# Nanobody design against a RelE/ParE family toxin

This site poses a problem of mixed chemistry. Its helices and neighboring strands present aliphatic and aromatic side chains among acidic and basic ones, so a binder has to cover nonpolar surface while accommodating charges of both signs. The target is a type II toxin-antitoxin system RelE/ParE family toxin from unclassified Chloroflexota, possibly a single domain of it, and the binder is a 122-residue nanobody (VHH). All structures here are computer predictions, and every outcome is calculated from the modelled interface rather than measured.

Target sequence: MYEINLSKKVEKELKNLRRSQPKHASQVKEKIDSLAYNPRSQDSKKVITRPEYLRVDSGEYRIFYKVFDNRKEIEIYRVDPRKDAFRW

Starting nanobody: QVQLQESGGGSVQPGGSLTLSCAASGYTLSDSSAGWFRQAPGKENEGVAAIFVGSGTTTYADSVKGRFTISRDNAKDTVYLRMNSLKPEDTAIYYCASWTFNWEALKPIKYWGQGTQVTVSS

Folding the sequences together gives this model.
């Protein structure tokens, strides 16, 4: 099972999301739980402009992450609304 | 105090069946994801089956699809792994695990059982 590490930016964003939109925050955390079990689900895709990153959707949000298989870690770098994720 | 206890392991001939149980105490199992992992001698720990919190979606390793079934009884705080058509390659220590995202830690918090041996030999 993979260890989940959040960037400091994502930590702040998730805390803010929990306060402002708790249902969306719940969906995001459930997706994070599933990533810890399987980091490469069928809905995971490489990020075109940064192919070392993967992306997966959780409802109205997109999660950007990188997998380190040798140490069984996932680093989550962004969690953005899907409508805004294009500018990355 | 959170505890997970596996039971139901043992020896069986190829083609046989076993059902593993994992009883949870000290928390409510329905609020967490749960799954089974196994480790064969000289091999890395691998995920076998999981049932996720919220959606209740199940997933299986390719090597066990169609033969193994994960299920949950929330009234008993117990998760099961029904194993049919067992093969020698299924021989391993089977571990129950439970995990859920914790808002204070900002990551999934994991609990593990002690393991139960399953041996499939002729």
């Amino acid at each position: 099972m993979y260890e989940i590490n959040l960037s400091k930016k994502v930590e702040k964003e998730l805390k803010n999301l929990r306060r402002s939109q708790p249902k969306h925050a719940s969906q995001v955390k459930e997706k994070i739980d599933s990533l810890a079990y399987n980091p490469r689900s069928q809905d995971s895709k490489k990020v075109i402009t940064r192919p070392e990153y993967l992306r997966v959707d959780s409802g109205e949000y997109r999660i950007f992450y990188k997998v380190f298989d040798n140490r069984k870690e996932i680093e989550i770098y962004r969690v953005d609304p899907r409508k805004d994720a294009f500018r990355w | 105090q959170v505890q997970l206890q596996e039971s139901g392991g043992g020896s069986v001939q190829p083609g046989g069946s076993l059902t593993l149980s994992c009883a949870a105490s000290g928390y409510t199992l329905s609020d967490s994801s749960a799954g089974w992992f196994r480790q064969a001698p000289g091999k890395e720990n691998e995920g076998v089956a999981a049932i996720f919190v919220g959606s209740g979606t199940t997933t299986y390793a390719d090597s066990v699809k169609g033969r193994f079934t994960i299920s949950r009884d929330n009234a008993k705080d117990t998760v099961y792994l029904r194993m049919n058509s067992l093969k020698p390659e299924d021989t391993a220590i089977y571990y129950c695990a439970s995990w859920t995202f914790n808002w204070e830690a900002l990551k999934p918090i994991k609990y593990w059982g002690q393991g139960t041996q399953v041996t499939v030999s002729s």

Numbering is sequential along each chain and follows no antibody scheme. Target residues are labelled as such, and all others belong to the nanobody. Each round is compared with the parent sequence, meaning the best design up to that point.

In the starting model, Phe37 and Trp112 of the framework cover target Met1, while Phe37, Ala50, Phe52 and Thr59 gather around target Tyr37. CDR3 supplies Trp99, Phe101, Trp103, Leu106, Pro108 and Lys110.

Round 1. With tryptophan in place of Ser33 (CDR1) and glutamate in place of Gly54 (CDR2), predicted binding deteriorates sharply. The original residues only graze target Asp33 and Glu30, respectively, and the variant cannot be placed reliably on the target. Crowding by the indole or repulsion between glutamates could be responsible, but the two mutations cannot be separated.

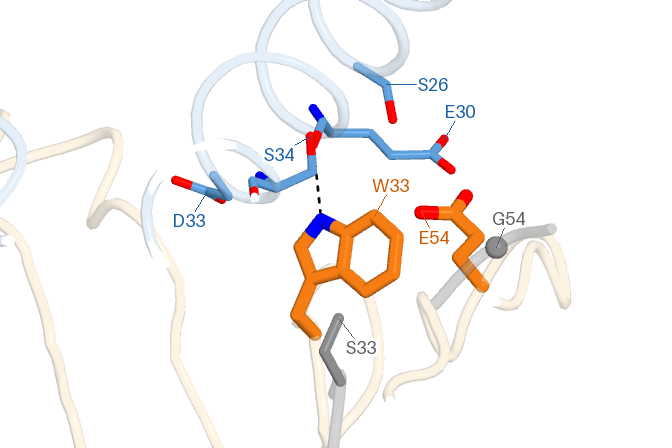
Tryptophan in place of Ser33 and glutamate in place of Gly54 near target Glu30 and Asp33, with old side chains gray, new ones orange and target residues blue. The close-ups each come from a single predicted structure, whose polar contacts are dashed; the text goes by what most predictions agree on, which may be fewer bonds.

Round 2. In silico, leucine in place of Phe101 (CDR3) should leave affinity about the same. The ring lies against target Lys29 and Ile32, whereas leucine meets target Leu6. Both keep a backbone hydrogen bond to target Asp33, and the variant adds CDR1 hydrogen bonds to target Lys29 and Asp33. One hydrophobe seems able to stand in for the other, and the parent sequence is kept.

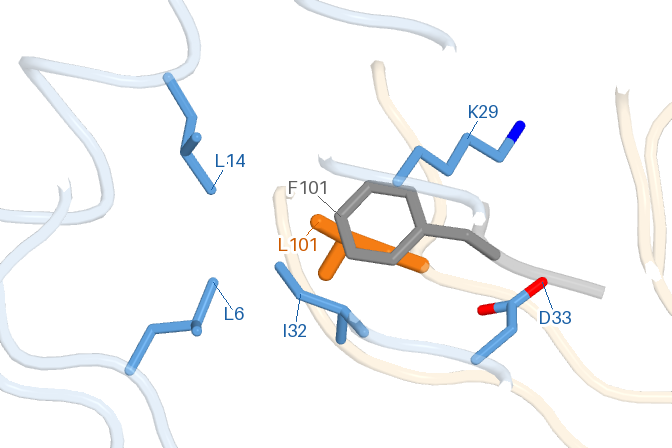
Leucine in place of Phe101, with target Leu6, Lys29, Ile32 and Asp33.

Round 3. Asparagine in place of Lys110 (CDR3) brings a decline in predicted affinity. Contact with target Met1 survives, but the salt bridge to target Glu3 disappears. Leaving that carboxylate without its partner is the likely cost, and lysine stays.

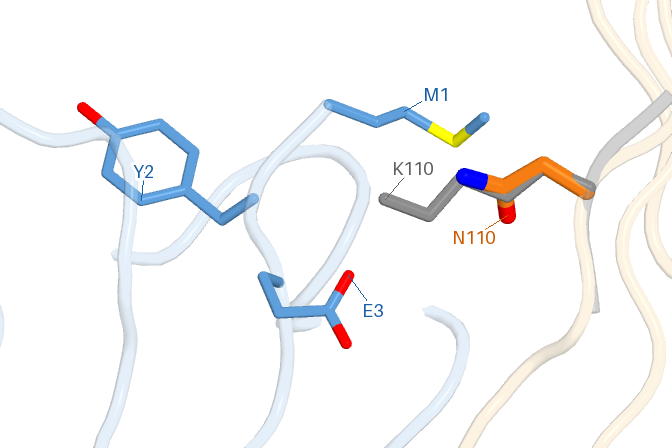
Asparagine in place of Lys110, with target Met1, Tyr2 and Glu3.

Round 4. For the variant with serine in place of Thr59 (CDR2), binding probably persists unchanged. Without the methyl group, the residue loses most of its contact with target Tyr37, while the Ala49 backbone gains a hydrogen bond to that tyrosine. The two effects may cancel, and the mutation is not carried forward.

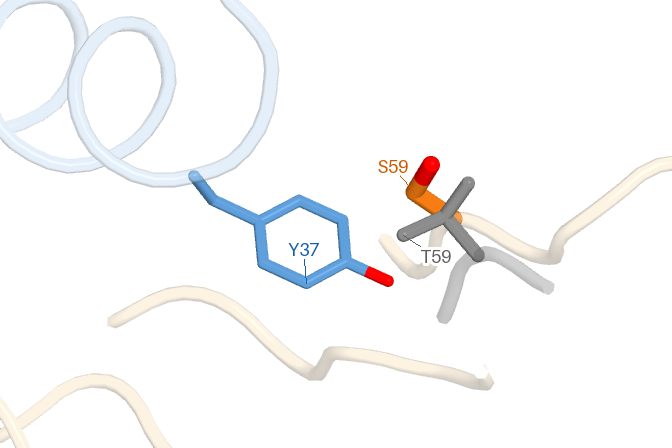
Serine in place of Thr59, beside target Tyr37.

Round 5. In silico, aspartate in place of Ser33 together with asparagine in place of Thr59 should lower affinity greatly. No dependable binding arrangement emerges. A carboxylate facing target Asp33 is a plausible cause, although the disturbance of the threonine's contact with target Tyr37 may also count.

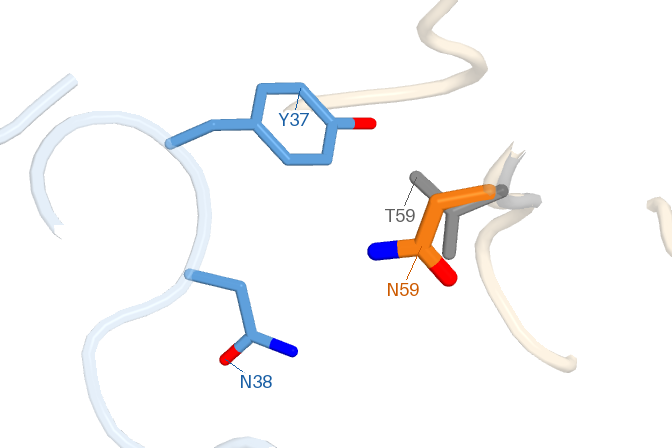
Asparagine in place of Thr59, overlaid on the parent pose near target Tyr37 and Asn38.

Round 6. Phenylalanine in place of Val53 (CDR2) and leucine in place of Trp103 (CDR3) give an improvement in predicted affinity. Valine only skims target Glu30 and Asp33, whereas the new ring rests against target Ser26, Lys29 and Glu30. Leucine keeps the tryptophan's contacts with target Arg18, Ala25 and Lys29 but gives up target Leu14. Elsewhere, Ser33 and the Asp31 backbone form hydrogen bonds to target Asp33 and Lys29, respectively, and Pro108 draws away from target Ile4 and Ile32. The pair may fit the helical face better, though neither mutation can be credited alone. This becomes the parent sequence.

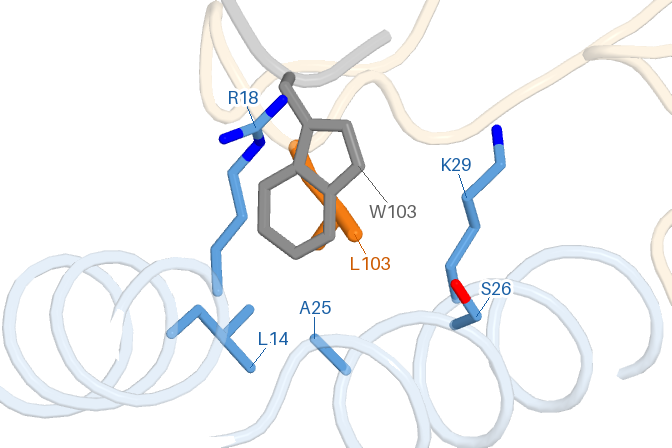
Leucine in place of Trp103, with target Leu14, Arg18, Ala25 and Lys29.

Round 7. With isoleucine in place of Gly54, binding is expected to stay much as it is. Isoleucine reaches target Ser26, Lys29 and Glu30 and adds a backbone hydrogen bond to the last, but Phe53 loses the first two. The neighbors appear to trade the same surface, so glycine is kept.

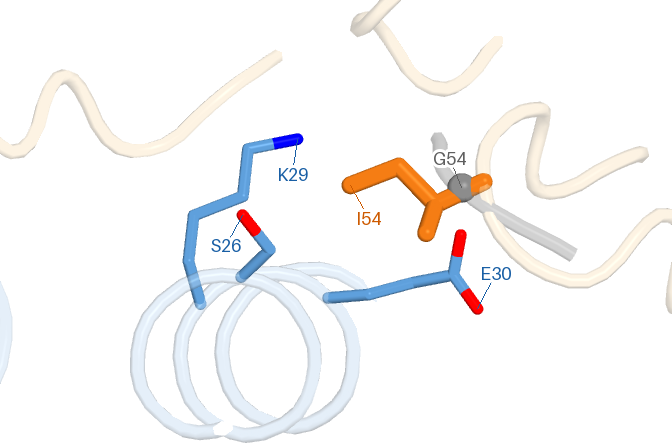
Isoleucine in place of Gly54, with target Ser26, Lys29 and Glu30.

Round 8. In silico, proline in place of Ser55 (CDR2) with tryptophan in place of Phe101 should weaken binding severely. Serine hydrogen-bonds to target Glu30 through both backbone and hydroxyl. Proline has neither an amide hydrogen nor a hydroxyl and merely leans on that residue. Tryptophan retains the phenylalanine's contacts with target Ile4, Leu6, Ile32 and Asp33. The lost bonds are the more visible explanation, but strain from the larger ring is not excluded.

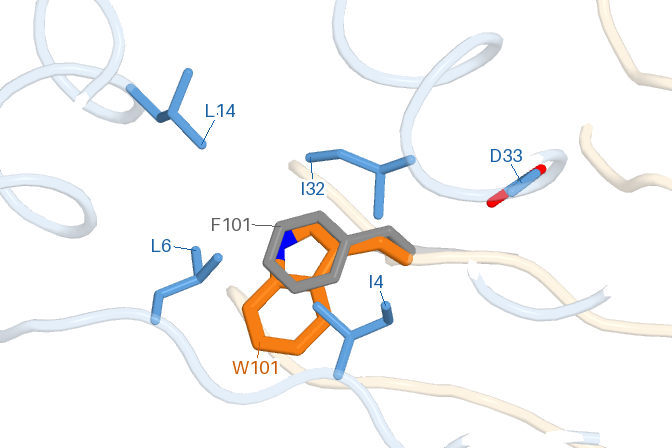
Tryptophan in place of Phe101, with target Ile4, Leu6, Leu14, Ile32 and Asp33.

Round 9. Methionine in place of both Trp99 (CDR3) and Leu103 produces a large decline in predicted affinity. Met99 still touches target Met1, Asp33 and Tyr37 and adds target Ala36, but lacks the indole's hydrogen bond to the target Asp33 backbone. Met103 keeps the leucine's partners. The nanobody shifts, and CDR1 loses its bonds to target Lys29 and Asp33, which new links to target Tyr37 and Lys72 apparently fail to offset. Trp99 may anchor the pose, though it is not changed alone here.

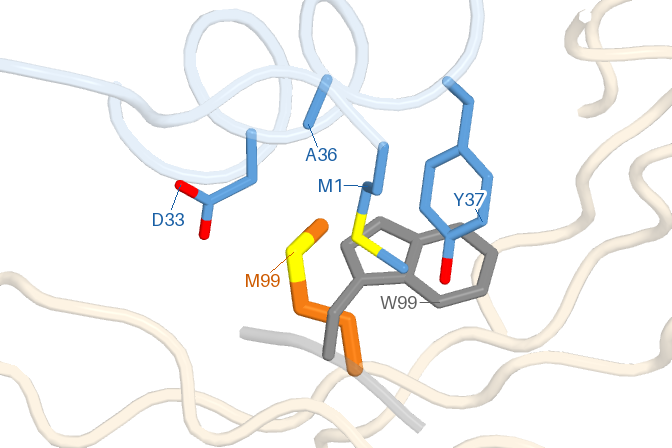
Methionine in place of Trp99, with target Met1, Asp33, Ala36 and Tyr37.

Round 10. For the variant with arginine in place of Ser33 and lysine in place of Leu103, binding probably deteriorates drastically. Prediction fails to settle on a trustworthy complex. Arginine might seem to suit target Asp33, but it could be too long for the space where serine makes its hydrogen bond. Lysine brings positive charge to a position beside target Arg18 and Lys29. Either could be at fault.

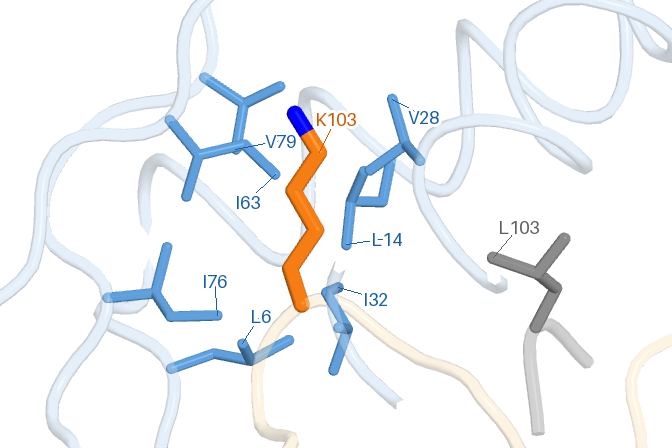
Lysine in place of Leu103, overlaid on the parent pose with target Leu6, Leu14, Val28 and Ile32 among the residues drawn.

Round 11. In silico, aspartate in place of Ser55 should lower affinity. Serine's hydrogen bonds to target Glu30 give way to a close approach of two negative charges. This single mutation suggests that the position needs a donor for the target carboxylate, and serine stays.

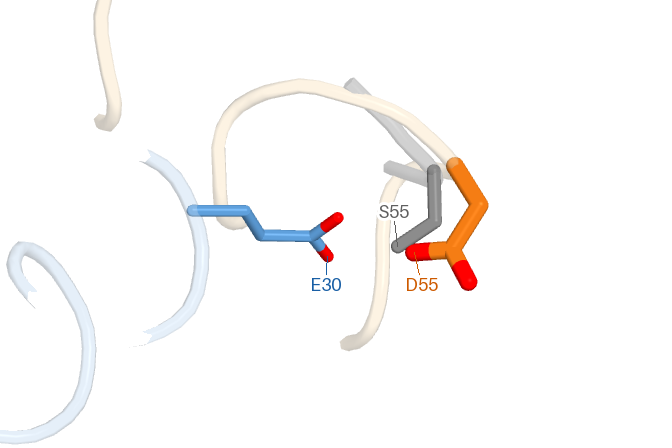
Aspartate in place of Ser55, beside target Glu30.

Round 12. Glycine in place of Phe53 yields no real departure from the parent sequence in predicted affinity. The ring's contacts with target Ser26, Lys29 and Glu30 shrink to a faint touch on the glutamate, which Phe52 now also meets. The ring thus seems dispensable, hinting that Leu103 matters more in round 6. Phe53 is nevertheless retained.

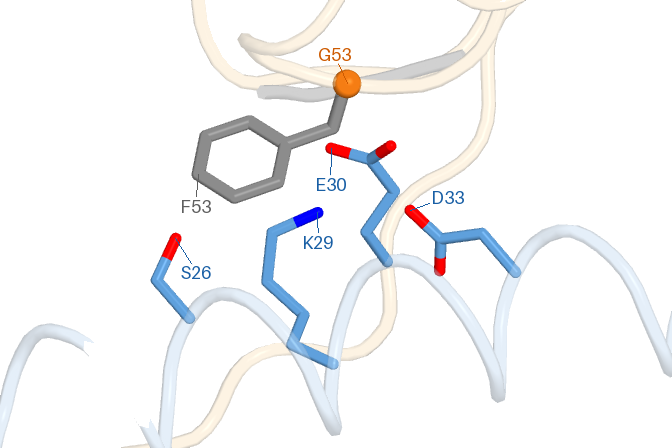
Glycine in place of Phe53, with target Ser26, Lys29, Glu30 and Asp33.

Round 13. With phenylalanine in place of Pro108 (CDR3), binding probably improves. Proline hardly reaches target Glu3 and Ile4, while phenylalanine lies against both and extends to target Met1 and Ala36. Phe101 lets go of target Ile4, and Phe53 of target Ser26. The ring likely fills underused space between the target's first strand and a helix. This becomes the parent sequence.

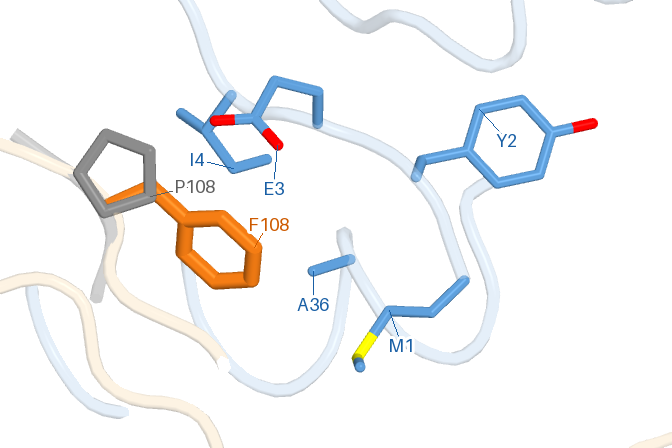
Phenylalanine in place of Pro108, with target Met1, Glu3, Ile4 and Ala36.

Round 14. In silico, leucine in place of Phe101 should not appreciably alter affinity in this background. Leucine loses target Leu14 but holds target Leu6 and Ile32, along with backbone hydrogen bonds to target Lys29 and Asp33. A few other CDR3 contacts lapse. The retained ones apparently suffice, and the parent sequence stands.

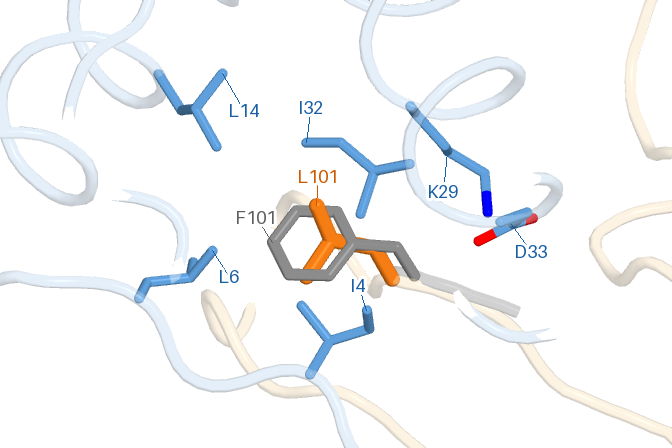
Leucine in place of Phe101, with target Leu6, Leu14, Lys29, Ile32 and Asp33.

Round 15. Arginine in place of Leu103 causes a steep decline in predicted affinity. It keeps contact with target Lys29 and gains a hydrogen bond to target Ser26, but loses target Ala25 and the backbone bond to target Arg18. Glu104 exchanges its own backbone bond to target Arg18 for a salt bridge, and Leu106 leaves target Leu14. A long cation probably sits poorly among these basic residues and displaces the loop, which would also fit round 10.

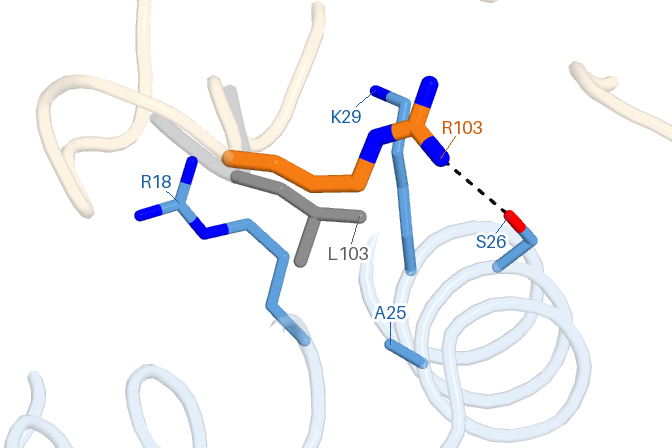
Arginine in place of Leu103, with target Arg18, Ala25, Ser26 and Lys29.

Round 16. For the variant with tyrosine in place of Ile109 (CDR3), binding is expected to improve. Neither residue makes lasting contact with the target, and the only interface change is that Phe108 leaves target Met1. The contacts do not explain the gain, though an effect on loop shape is conceivable. This becomes the parent sequence.

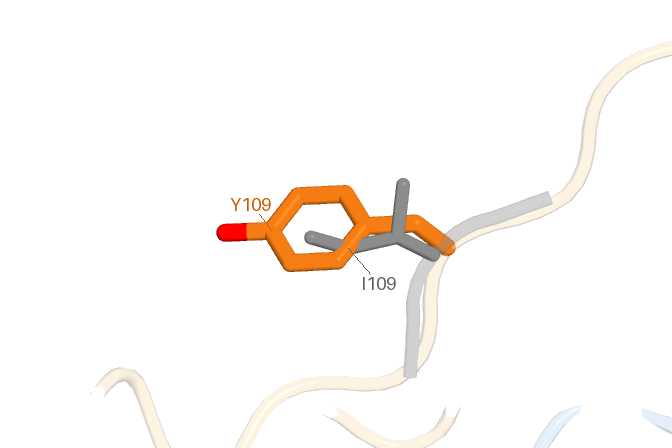
Tyrosine in place of Ile109, with no target residue close enough to be drawn.

Round 17. In silico, leucine in place of Phe101 with asparagine in place of Lys110 should leave affinity roughly level. Leucine again gives up target Leu14. Asparagine stays against target Met1 and, unlike in round 3, replaces the salt bridge to target Glu3 with a hydrogen bond. That bond may be why the mutation is tolerated here. Neither change is carried forward.

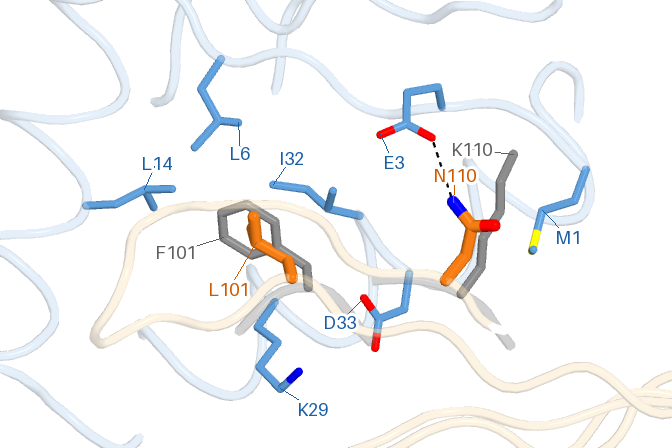
Leucine in place of Phe101 and asparagine in place of Lys110, with target Met1, Glu3, Leu6 and Ile32 among the residues drawn.

Round 18. Leucine in place of Phe101, on its own, leaves predicted affinity close to that of the parent sequence. Its contacts with target Leu6 and Ile32 and its backbone bonds persist, while it loses target Leu14 and Leu106 loses target Lys15. Aromaticity again looks optional, and phenylalanine is kept.

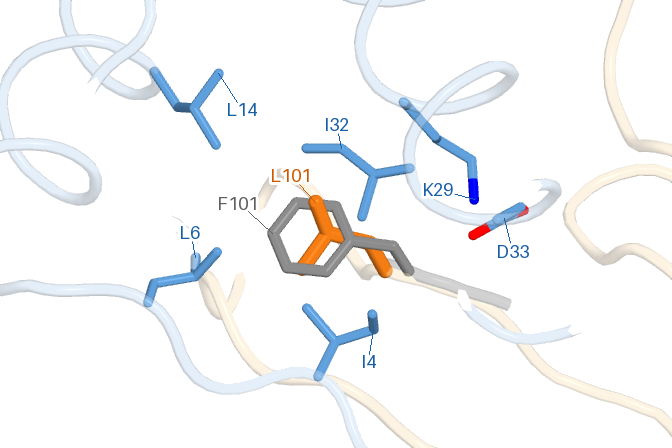
Leucine in place of Phe101, with target Ile4, Leu6, Leu14 and Ile32.

The best design overall comes from round 16 and carries Phe53, Leu103, Phe108 and Tyr109. Its interface is modelled with confidence, and its predicted binding is far better than that of the starting nanobody.

Final nanobody: QVQLQESGGGSVQPGGSLTLSCAASGYTLSDSSAGWFRQAPGKENEGVAAIFFGSGTTTYADSVKGRFTISRDNAKDTVYLRMNSLKPEDTAIYYCASWTFNLEALKFYKYWGQGTQVTVSS

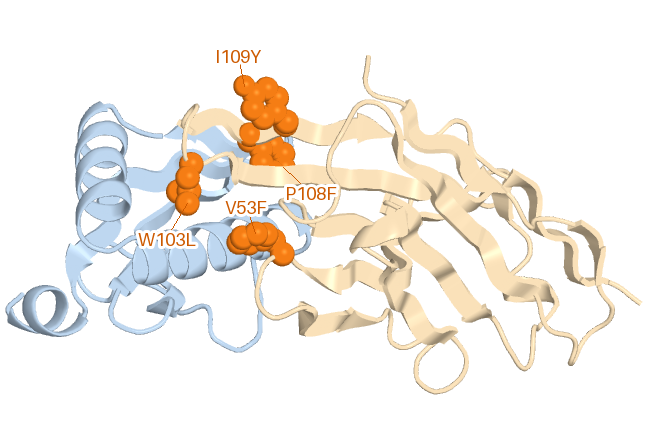
The final complex, with the target pale blue, the nanobody pale orange and side chains that differ from the start as orange spheres.

## What the target wants from a binder

The predictions favor a hydrophobic CDR3. They support phenylalanine at 108 against target Ile4 and Ala36, phenylalanine or leucine at 101 against target Leu6 and Ile32, and leucine at 103 beside target Ala25 and Lys29. Tyrosine at 109 is favored for reasons that remain unclear. Trp99 appears worth keeping within the aromatic group, including Phe37, Phe52 and Trp112, that covers target Met1 and Tyr37.

The target's acidic residues appear to want well-placed donors: Ser33 for target Asp33, Ser55 for target Glu30, and lysine or a hydrogen-bonding substitute at 110 for target Glu3. Extra contact at 53 or 54 shows little predicted benefit, and 59 tolerates serine.

The clearest things to avoid are a positive charge at 103 and a negative charge at 55. Bulky or charged residues at 33, glutamate at 54, proline at 55 and loss of Trp99 are also suspect, although the evidence against them comes only from paired mutations.